# Minibinder variants against a Ruminobacter dehydratase

The target is 3-hydroxymyristoyl/3-hydroxydecanoyl-(acyl carrier protein) dehydratase from Ruminobacter.

Target sequence: MNLPDFGKSEVSENSLRIQARFPEKLDWFNGHFEYRKIFPGVGQLYVISRLAEKFFGINLNTDGVSFDTVKYNHMIFPETEAVISISVGNGSLSFVIADASDESMIYSQGKISFGK

Starting minibinder: MPRRKRKRLIFTIDIEEEDDNLTVTLPIYDEGAGLDTILDLALKAADGITFEEVARDALKKLKEKGRRELIITRTLTDKDGNEWTVTYILRLQN

In silico complex, binder last:
């Protein structure tokens, strides 16, 4: 429903690297926080789930989904340009959302276990 | 009358306060939900605010009370009519 503007992608059988811009118009920015807009962690996981389905056919809306340490290191503000990296294997998905200009700046990262 | 086998959903939020960094650990103990349902229940249990907002609010309260743990429990119904006991366990890690 409310996805960032995706750019160039690099796809393999088990990995995705995709550019993403978070325009202020996204509904996720509304009401989060009162003093400044952020793209919330719930929205970030939603975006990961939609990419997982699109690029790997993985349905995270089935039973048995769990998390293994999701870190929200830096807030994502409107107009942020990021690179989203996803790796899939052994019944799990790992993700990193990093700044497109400085990939050592991590917005969030985590691991989602599914199925099996 | 249907018997109520309330499903359990537990979010553990470990809070590390260094330069506005938050570590959120989401070990999800659940009894049959996908990600969309889990995220919907997370928002409902926290009155529509996000993991980051829950953690920051909890941190403020924990510091004011001199406590290191806060537990919030709600009984909620998901989109399919299943009843859930949803628990946030918020812990200071430093």
């Amino acid at each position: 429903m409310n996805l960032p503007d995706f750019g160039k992608s690099e796809v393999s059988e088990n990995s995705l690297r995709i550019q993403a811009r978070f325009p202020e118009k996204l509904d996720w920015f509304n009401g989060h926080f009162e003093y400044r807009k952020i793209f919330p962690g719930v929205g970030q996981l939603y975006v990961i789930s939609r990419l997982a389905e699109k690029f790997f056919g993985i349905n995270l809306n089935t039973d048995g989904v769990s998390f293994d340490t999701v870190k929200y290191n830096h807030m994502i503000f409107p107009e942020t340009e990021a690179v989203i990296s996803i790796s899939v294997g052994n019944g799990s998905l790992s993700f990193v959302i990093a700044d497109a200009s400085d990939e050592s700046m991590i917005y969030s990262q985590g691991k989602i276990s599914f199925g099996k | 009358m249907p018997r109520r086998k309330r499903k359990r959903l537990i979010f553990t939020i470990d809070i590390e306060e260094e330069d506005d960094n938050l570590t959120v650990t989401l070990p999800i103990y659940d009894e049959g939900a996908g990600l969309d349902t889990i995220l919907d229940l997370a928002l409902k249990a926290a009155d529509g605010i996000t993991f980051e907002e829950v953690a920051r609010d909890a941190l403020k309260k924990l510091k004011e009370k001199g406590r290191r743990e806060l537990i919030i429990t709600r009984t909620l119904t998901d989109k399919d009519g299943n009843e859930w006991t949803v628990t946030y366990i918020l812990r200071l890690q430093n």

All structures and effects on binding described here are computed, not measured.

## The paired strands

What happens when Val24Leu lengthens a side chain on the binder's second strand?

Prediction: The variant is expected to bind far better. Val24 only grazes target Val70, Lys71 and Tyr72, whereas Leu24 packs against Tyr72 and hydrogen-bonds with it, backbone to backbone. Binder Asn21 also gains a bond to the target's Asn73 backbone, and binder Phe51 meets target Gly41. Leucine's reach may help the strands settle together. This variant becomes the reference, the design on which new mutations are made and judged.

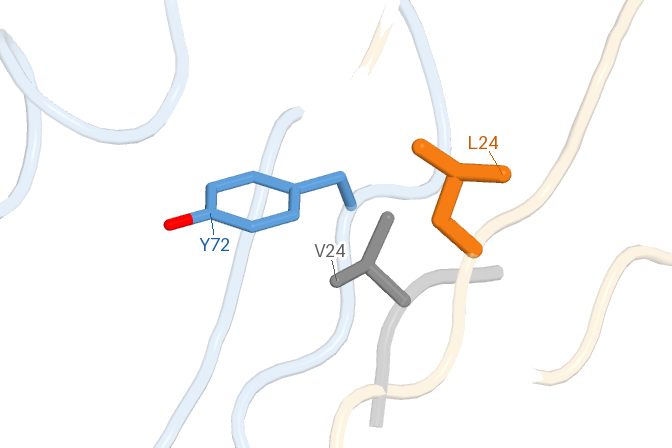
Val24Leu beside target Tyr72, with the old binder laid onto the new pose, the old side chain gray, the new one orange and the target blue. Here and below, any dashes link polar atoms that lie close in one sampled model; the text follows the consensus of the predictions, so the two can differ.

What about Asp30His + Thr50Gly, on the binder's third strand and in a loop?

Prediction: The computed effect is positive. Asp30 only skims the target, while His30 rests on target Val65 and hydrogen-bonds to its backbone. Gly50 loses most of threonine's contact with target Pro40. The histidine contacts offer a plausible reason, but neither mutation is tested alone. Both join Leu24 in the reference.

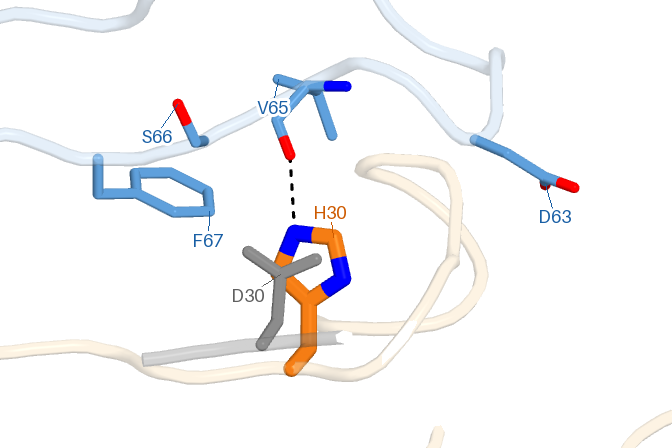
Asp30His with target Asp63, Val65, Ser66 and Phe67.

How does a charge on the second strand fare, with Leu24Glu?

Prediction: It is expected to bind far worse. Leu24 lies against target Tyr72 and pairs with its backbone; with Glu24, the binder cannot be placed reliably. Burying a carboxylate beside an aromatic ring is probably costly. Leu24 stays.

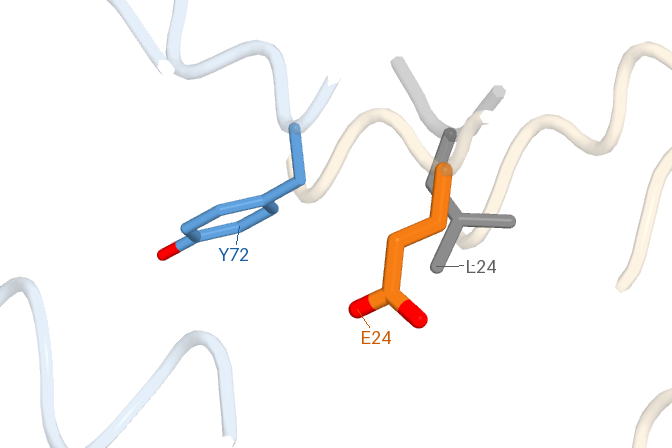
Leu24Glu beside target Tyr72.

## The helices and the neighboring strand

What follows from Leu26Ser + Phe51Leu, on the binder's second strand and second helix?

Prediction: The modelled effect is strongly negative. Ser26 keeps the backbone pairing with target Val70 but loses leucine's packing on Val70 and Tyr72. Phe51 covers target Gly41, Val42 and Tyr72, of which Leu51 retains only Val42. New contacts elsewhere, including binder Leu43 on target Trp28, apparently cannot replace this nonpolar packing. Either mutation could be responsible, and neither is kept.

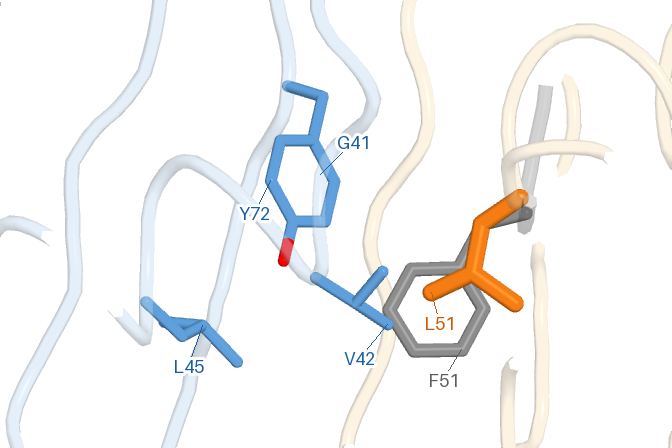
Phe51Leu among target Gly41, Val42, Leu45 and Tyr72.

One position along that helix, what does Glu52Ala do?

Prediction: It is expected to hurt greatly. Glu52 lies along target Ile38 and Pro40 and hydrogen-bonds to the Gly41 backbone, while alanine makes no lasting contact. Binder Asn21, Thr23 and His30 lose contacts too, suggesting that the glutamate helps position the whole binder. Glu52 stays.

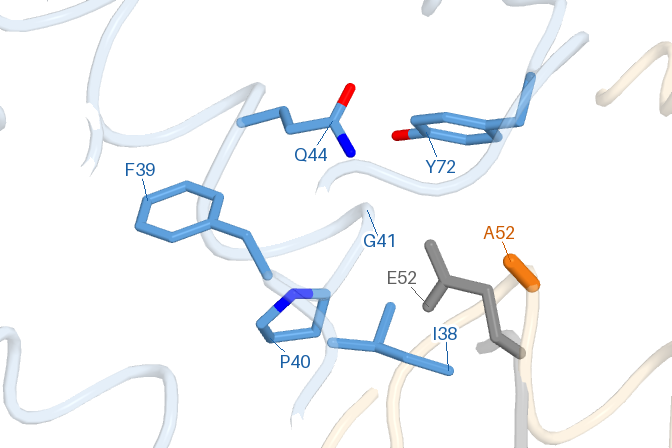
Glu52Ala with target Ile38, Pro40, Gly41 and their neighbors.

And Ile38Arg, on the binder's first helix?

Prediction: Modelled binding is far worse. The isoleucine sits against target Phe67, and the arginine variant yields no trustworthy pose. A long, charged side chain seems poorly suited to this hydrophobic contact, and the reference keeps isoleucine.

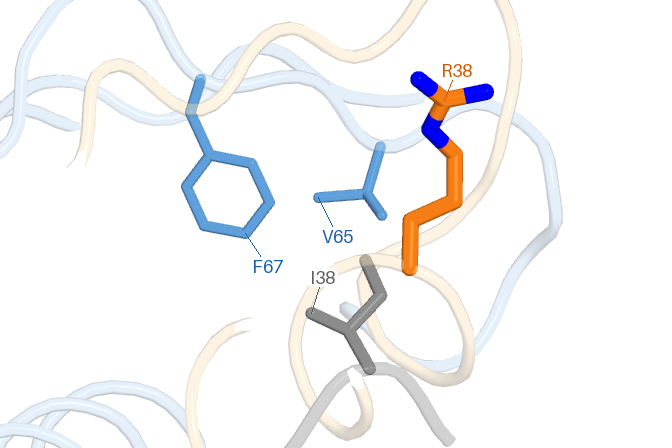
Ile38Arg near target Val65 and Phe67, with the variant laid onto the earlier design's pose.

## The outer surface and flanking loops

What comes of reversing a charge on the second helix with Lys65Glu?

Prediction: Binding is expected to stay about the same. Neither residue at binder position 65 holds a contact with the target, so the charge probably faces solvent. The reference is unchanged.

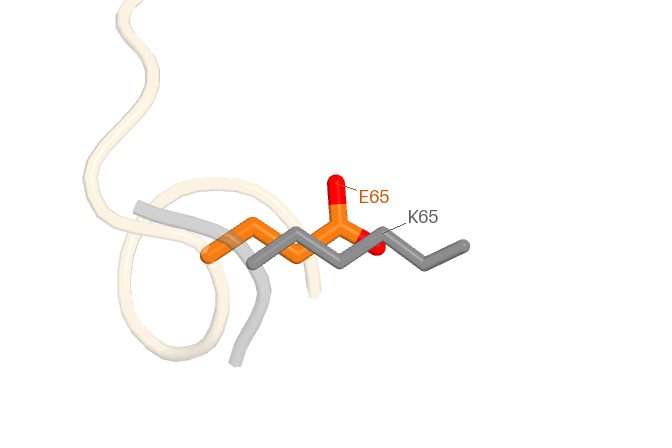
Lys65Glu, with no target residue near enough to draw.

How does Ala33Gln fare in the binder loop before the first helix?

Prediction: It is expected to hurt. Ala33 just brushes target Thr62, Asp63 and Val65. Gln33 gains a main-chain hydrogen bond with Val65, but binder His30, Leu35 and Ile38 lose their packing on target Val65, Ser49 and Phe67, respectively. The larger residue may shift its neighbors, so an added bond need not be a net gain. Ala33 stays.

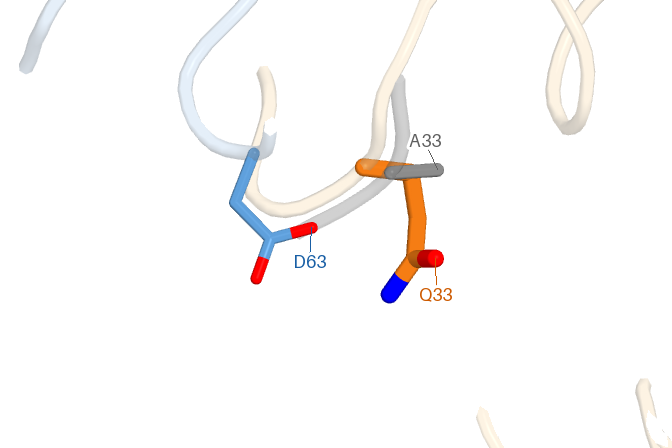
Ala33Gln beside target Asp63.

In the binder loop before the second helix, what does Ile49Leu change?

Prediction: The computed effect is neutral. Ile49 has no persistent target contact, and Leu49 only grazes target His32. Reshaping a nonpolar side chain here seems to bury little new surface, and the mutation is not kept.

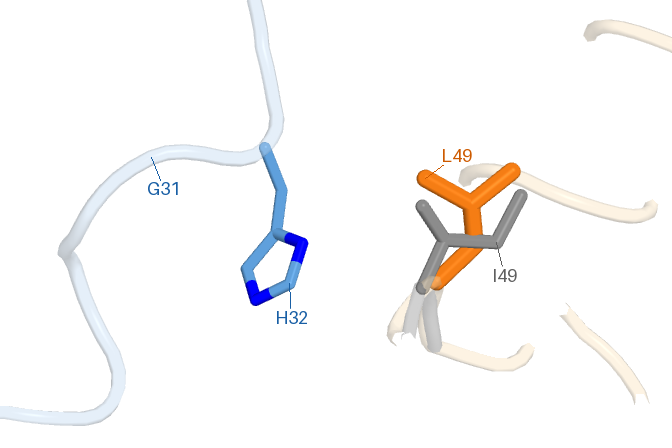
Ile49Leu near target Gly31 and His32.

What about a shorter amide at binder position 33, Ala33Asn?

Prediction: The variant is expected to bind worse. Like alanine, asparagine only skims target Thr62, Asp63 and Val65, so its own contacts explain little. Binder Thr23 gains packing on target Asn73, but binder His30 again loses its packing on Val65, hinting at a disturbed loop. Alanine remains.

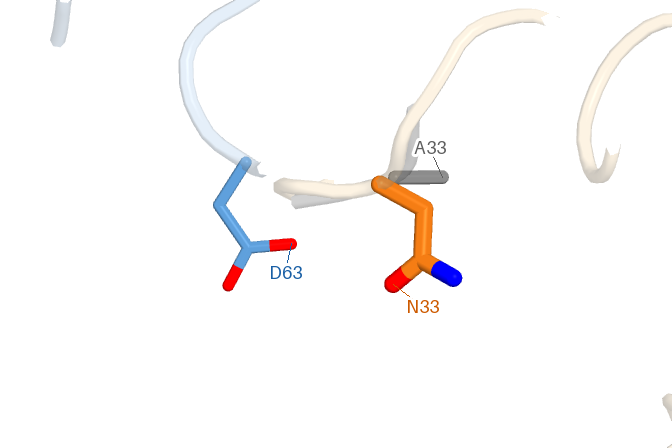
Ala33Asn beside target Asp63.

## The helical face and its supporting fold

What if one first-helix residue grows while its neighbor shrinks, in Ile38Trp + Leu39Val?

Prediction: The computed effect is strongly negative. Trp38 keeps isoleucine's contact with target Phe67 and adds Leu45. Leu39 spans target Val42, Leu45 and Tyr46, but Val39 reaches only Val42. Binder Asn21, His30 and Glu52 also lose contacts. The redistributed bulk may seat the helix differently, though the two effects cannot be separated. Both mutations are dropped.

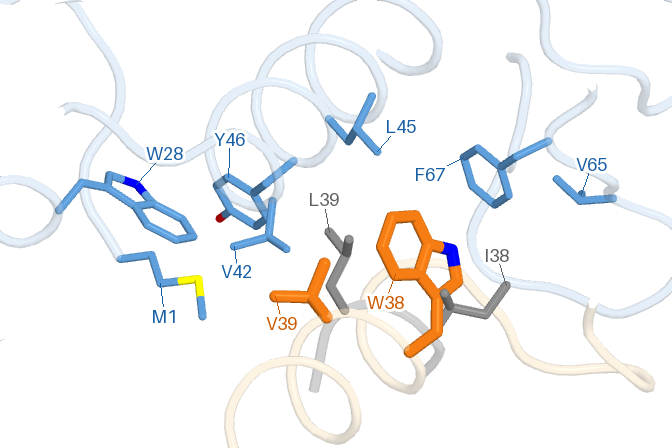
Ile38Trp + Leu39Val amid target residues including Val42, Leu45, Tyr46 and Phe67.

What does removing a hydroxyl from the binder's fifth strand do, with Tyr88Phe?

Prediction: It is expected to hurt. Neither ring makes a stable contact with the target, so the interface does not explain this result. The hydroxyl might support the binder's own fold. Tyr88 stays.

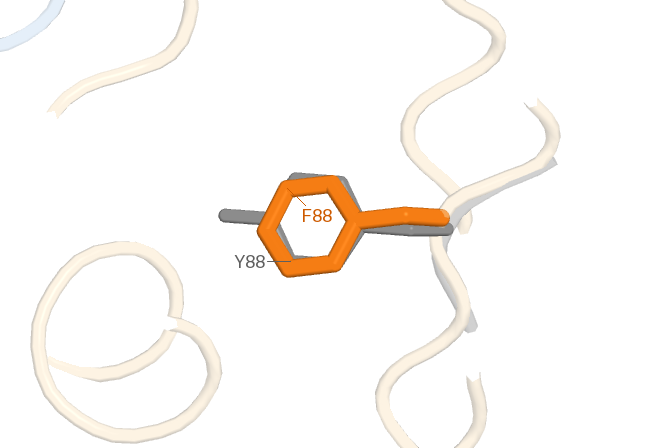
Tyr88Phe, with no target residue within drawing range.

How does Ala33Leu + Glu52Gln fare, enlarging the loop residue and neutralizing the helix residue?

Prediction: Modelled binding is worse. Leu33 gains a backbone bond to target Val65, while binder His30 loses both its bond and its packing there. Gln52 preserves the bond to target Gly41 and the contact with target Ile38, but trades Pro40 for Tyr72. The His30 loss echoes the other Ala33 variants, so glutamine's own effect is uncertain. Neither mutation is carried forward.

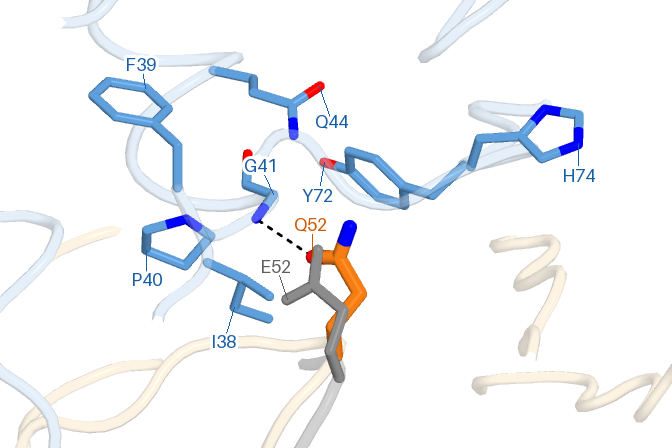
Glu52Gln with target residues including Ile38, Pro40, Gly41 and Tyr72.

What about Asn21Ser + Phe51Met, on the second strand and second helix?

Prediction: The pair is expected to bind far worse. Ser21 loses asparagine's bond to the target's Asn73 backbone and merely brushes His74. Met51 keeps target Tyr72 but releases Gly41 and Val42. Next door, binder Glu52 loses its hold on target Ile38, Pro40 and Gly41. The phenyl ring may help position that glutamate, although Ser21 could share the blame. The reference stands.

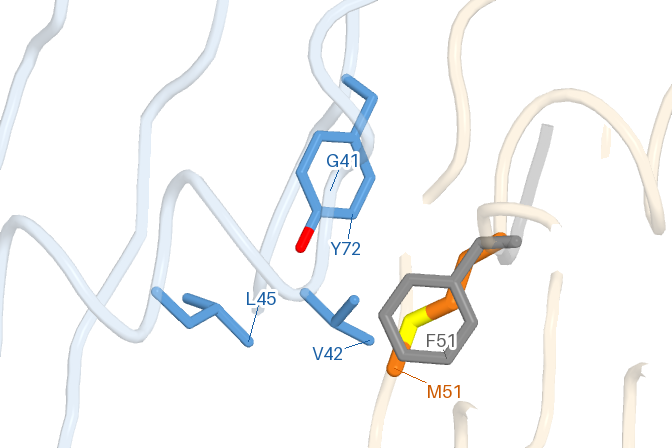
Phe51Met among target Gly41, Val42, Leu45 and Tyr72.

What happens when Asp36Pro puts a proline early in the binder's first helix?

Prediction: Little change in binding is expected. Asp36 forms a salt bridge with target Arg50 and both hydrogen-bonds to and packs against Asn61; proline keeps only the packing. Exposed polar bonds compete with water and may be worth little here, and proline often fits a helix's first turn. The reference retains Asp36.

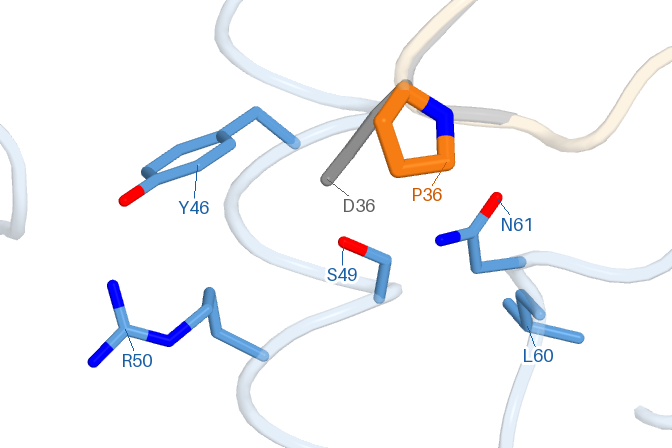
Asp36Pro with target Tyr46, Ser49, Arg50, Leu60 and Asn61.

## The second helix and the loop leading into it

What does Phe51Val do by itself?

Prediction: The modelled effect is strongly negative. Where phenylalanine packs across target Gly41, Val42 and Tyr72, valine scarcely reaches Val42. Binder His30, Leu35 and Asp36 lose contacts as well. This variant isolates position 51 and suggests that the site needs a broad ring, consistent with the paired variants containing leucine and methionine. Phe51 stays.

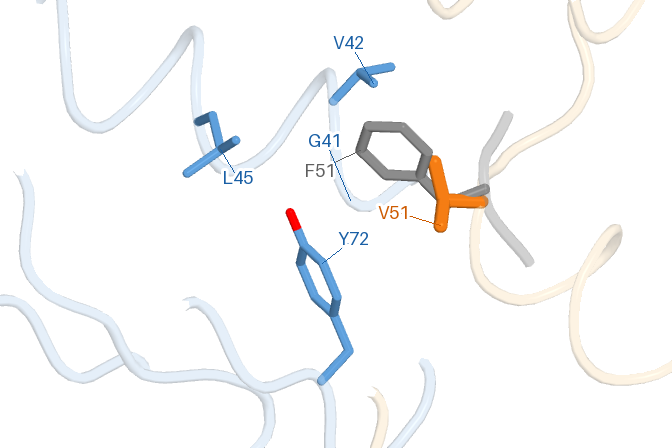
Phe51Val among target Gly41, Val42, Leu45 and Tyr72.

And valine at the next binder position, Glu52Val?

Prediction: It is expected to hurt greatly. Val52 touches target Tyr72 but gives up target Ile38, Pro40 and the Gly41 hydrogen bond. Like alanine, it lacks both reach and a polar tip, and a nonpolar contact seems to be no substitute. Glu52 remains.

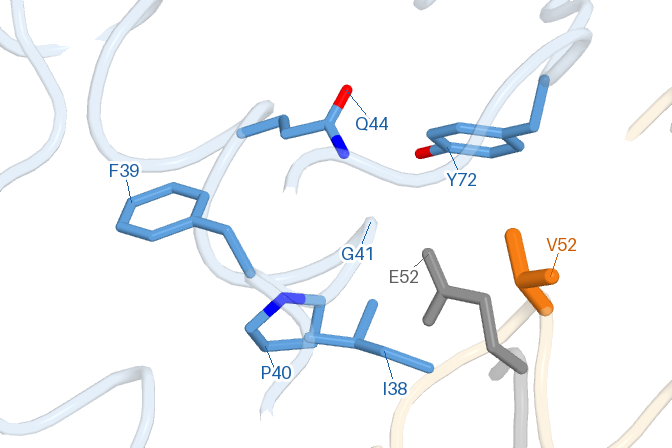
Glu52Val with target residues including Ile38, Pro40, Gly41 and Tyr72.

What does a positive charge in the preceding loop bring, with Ile49Lys?

Prediction: It is expected to help. Neither isoleucine nor lysine holds a target contact, so direct interactions do not explain the gain. Lysine may suit an exposed position better than a hydrophobic residue does, which would fit the neutral result for leucine. Lys49 enters the reference.

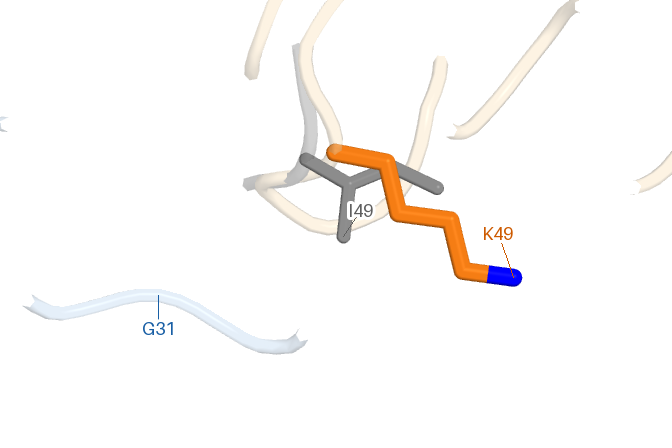
Ile49Lys near target Gly31.

On this reference, how does Glu52Pro fare in the second helix?

Prediction: Computed binding is far worse. Glu52 here lies against target Ile38, Pro40 and Met75 and bonds to the Gly41 backbone, while proline only grazes Gly41. Binder Thr23 and Arg56 also slip off target Lys71 and Phe33. As with alanine and valine, the likely cause is the loss of a long hydrogen-bond acceptor. The mutation is not kept.

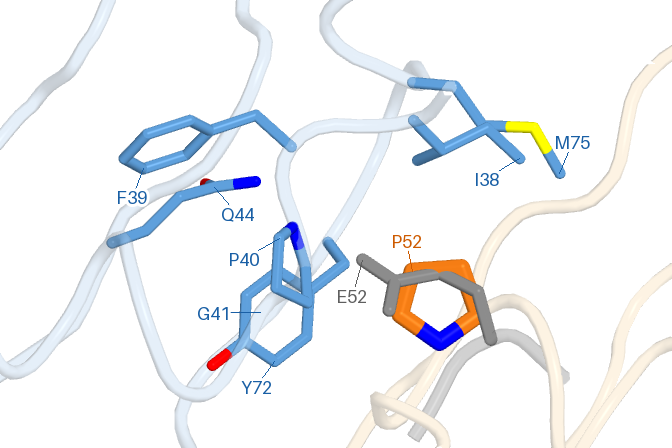
Glu52Pro with target residues including Ile38, Pro40, Gly41 and Met75.

## The whole interface

The best design overall carries Val24Leu + Asp30His + Ile49Lys + Thr50Gly. It is predicted to bind far better than the start, with a confidently modelled interface.

Final sequence: MPRRKRKRLIFTIDIEEEDDNLTLTLPIYHEGAGLDTILDLALKAADGKGFEEVARDALKKLKEKGRRELIITRTLTDKDGNEWTVTYILRLQN

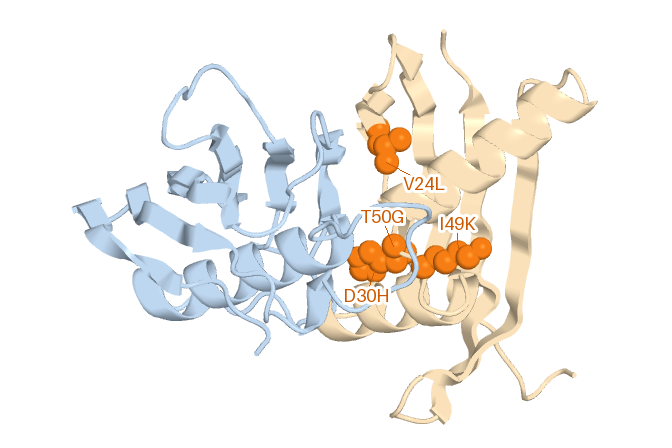
The final complex, with the target pale blue, the binder pale orange and the side chains that differ from the start as orange spheres.

What, then, does this target want? The predictions favor a binder strand that pairs with the target's backbone and covers it with nonpolar side chains: Leu24 against target Tyr72 and Leu26 against target Val70. They also favor a hydrophobic first helix, with binder Leu35 and Ile38 on target Phe67 and binder Leu39 across target Val42, Leu45 and Tyr46. On the second helix, they call for a broad aromatic ring at position 51 and a long hydrogen-bond acceptor, such as glutamate, at 52 to reach the target's Gly41 backbone.

Around this core, the predictions favor a small alanine at binder position 33, lysine at 49, tyrosine at 88, and His30 together with Gly50. Positions 36 and 65 tolerate the mutations tried, while the evidence for 21, 26, 30, 39 and 50 comes only from pairs. The changes to avoid, by these predictions, are charged side chains at binder positions 24 and 38, added bulk at 33, smaller residues at 51 and short nonpolar ones at 52.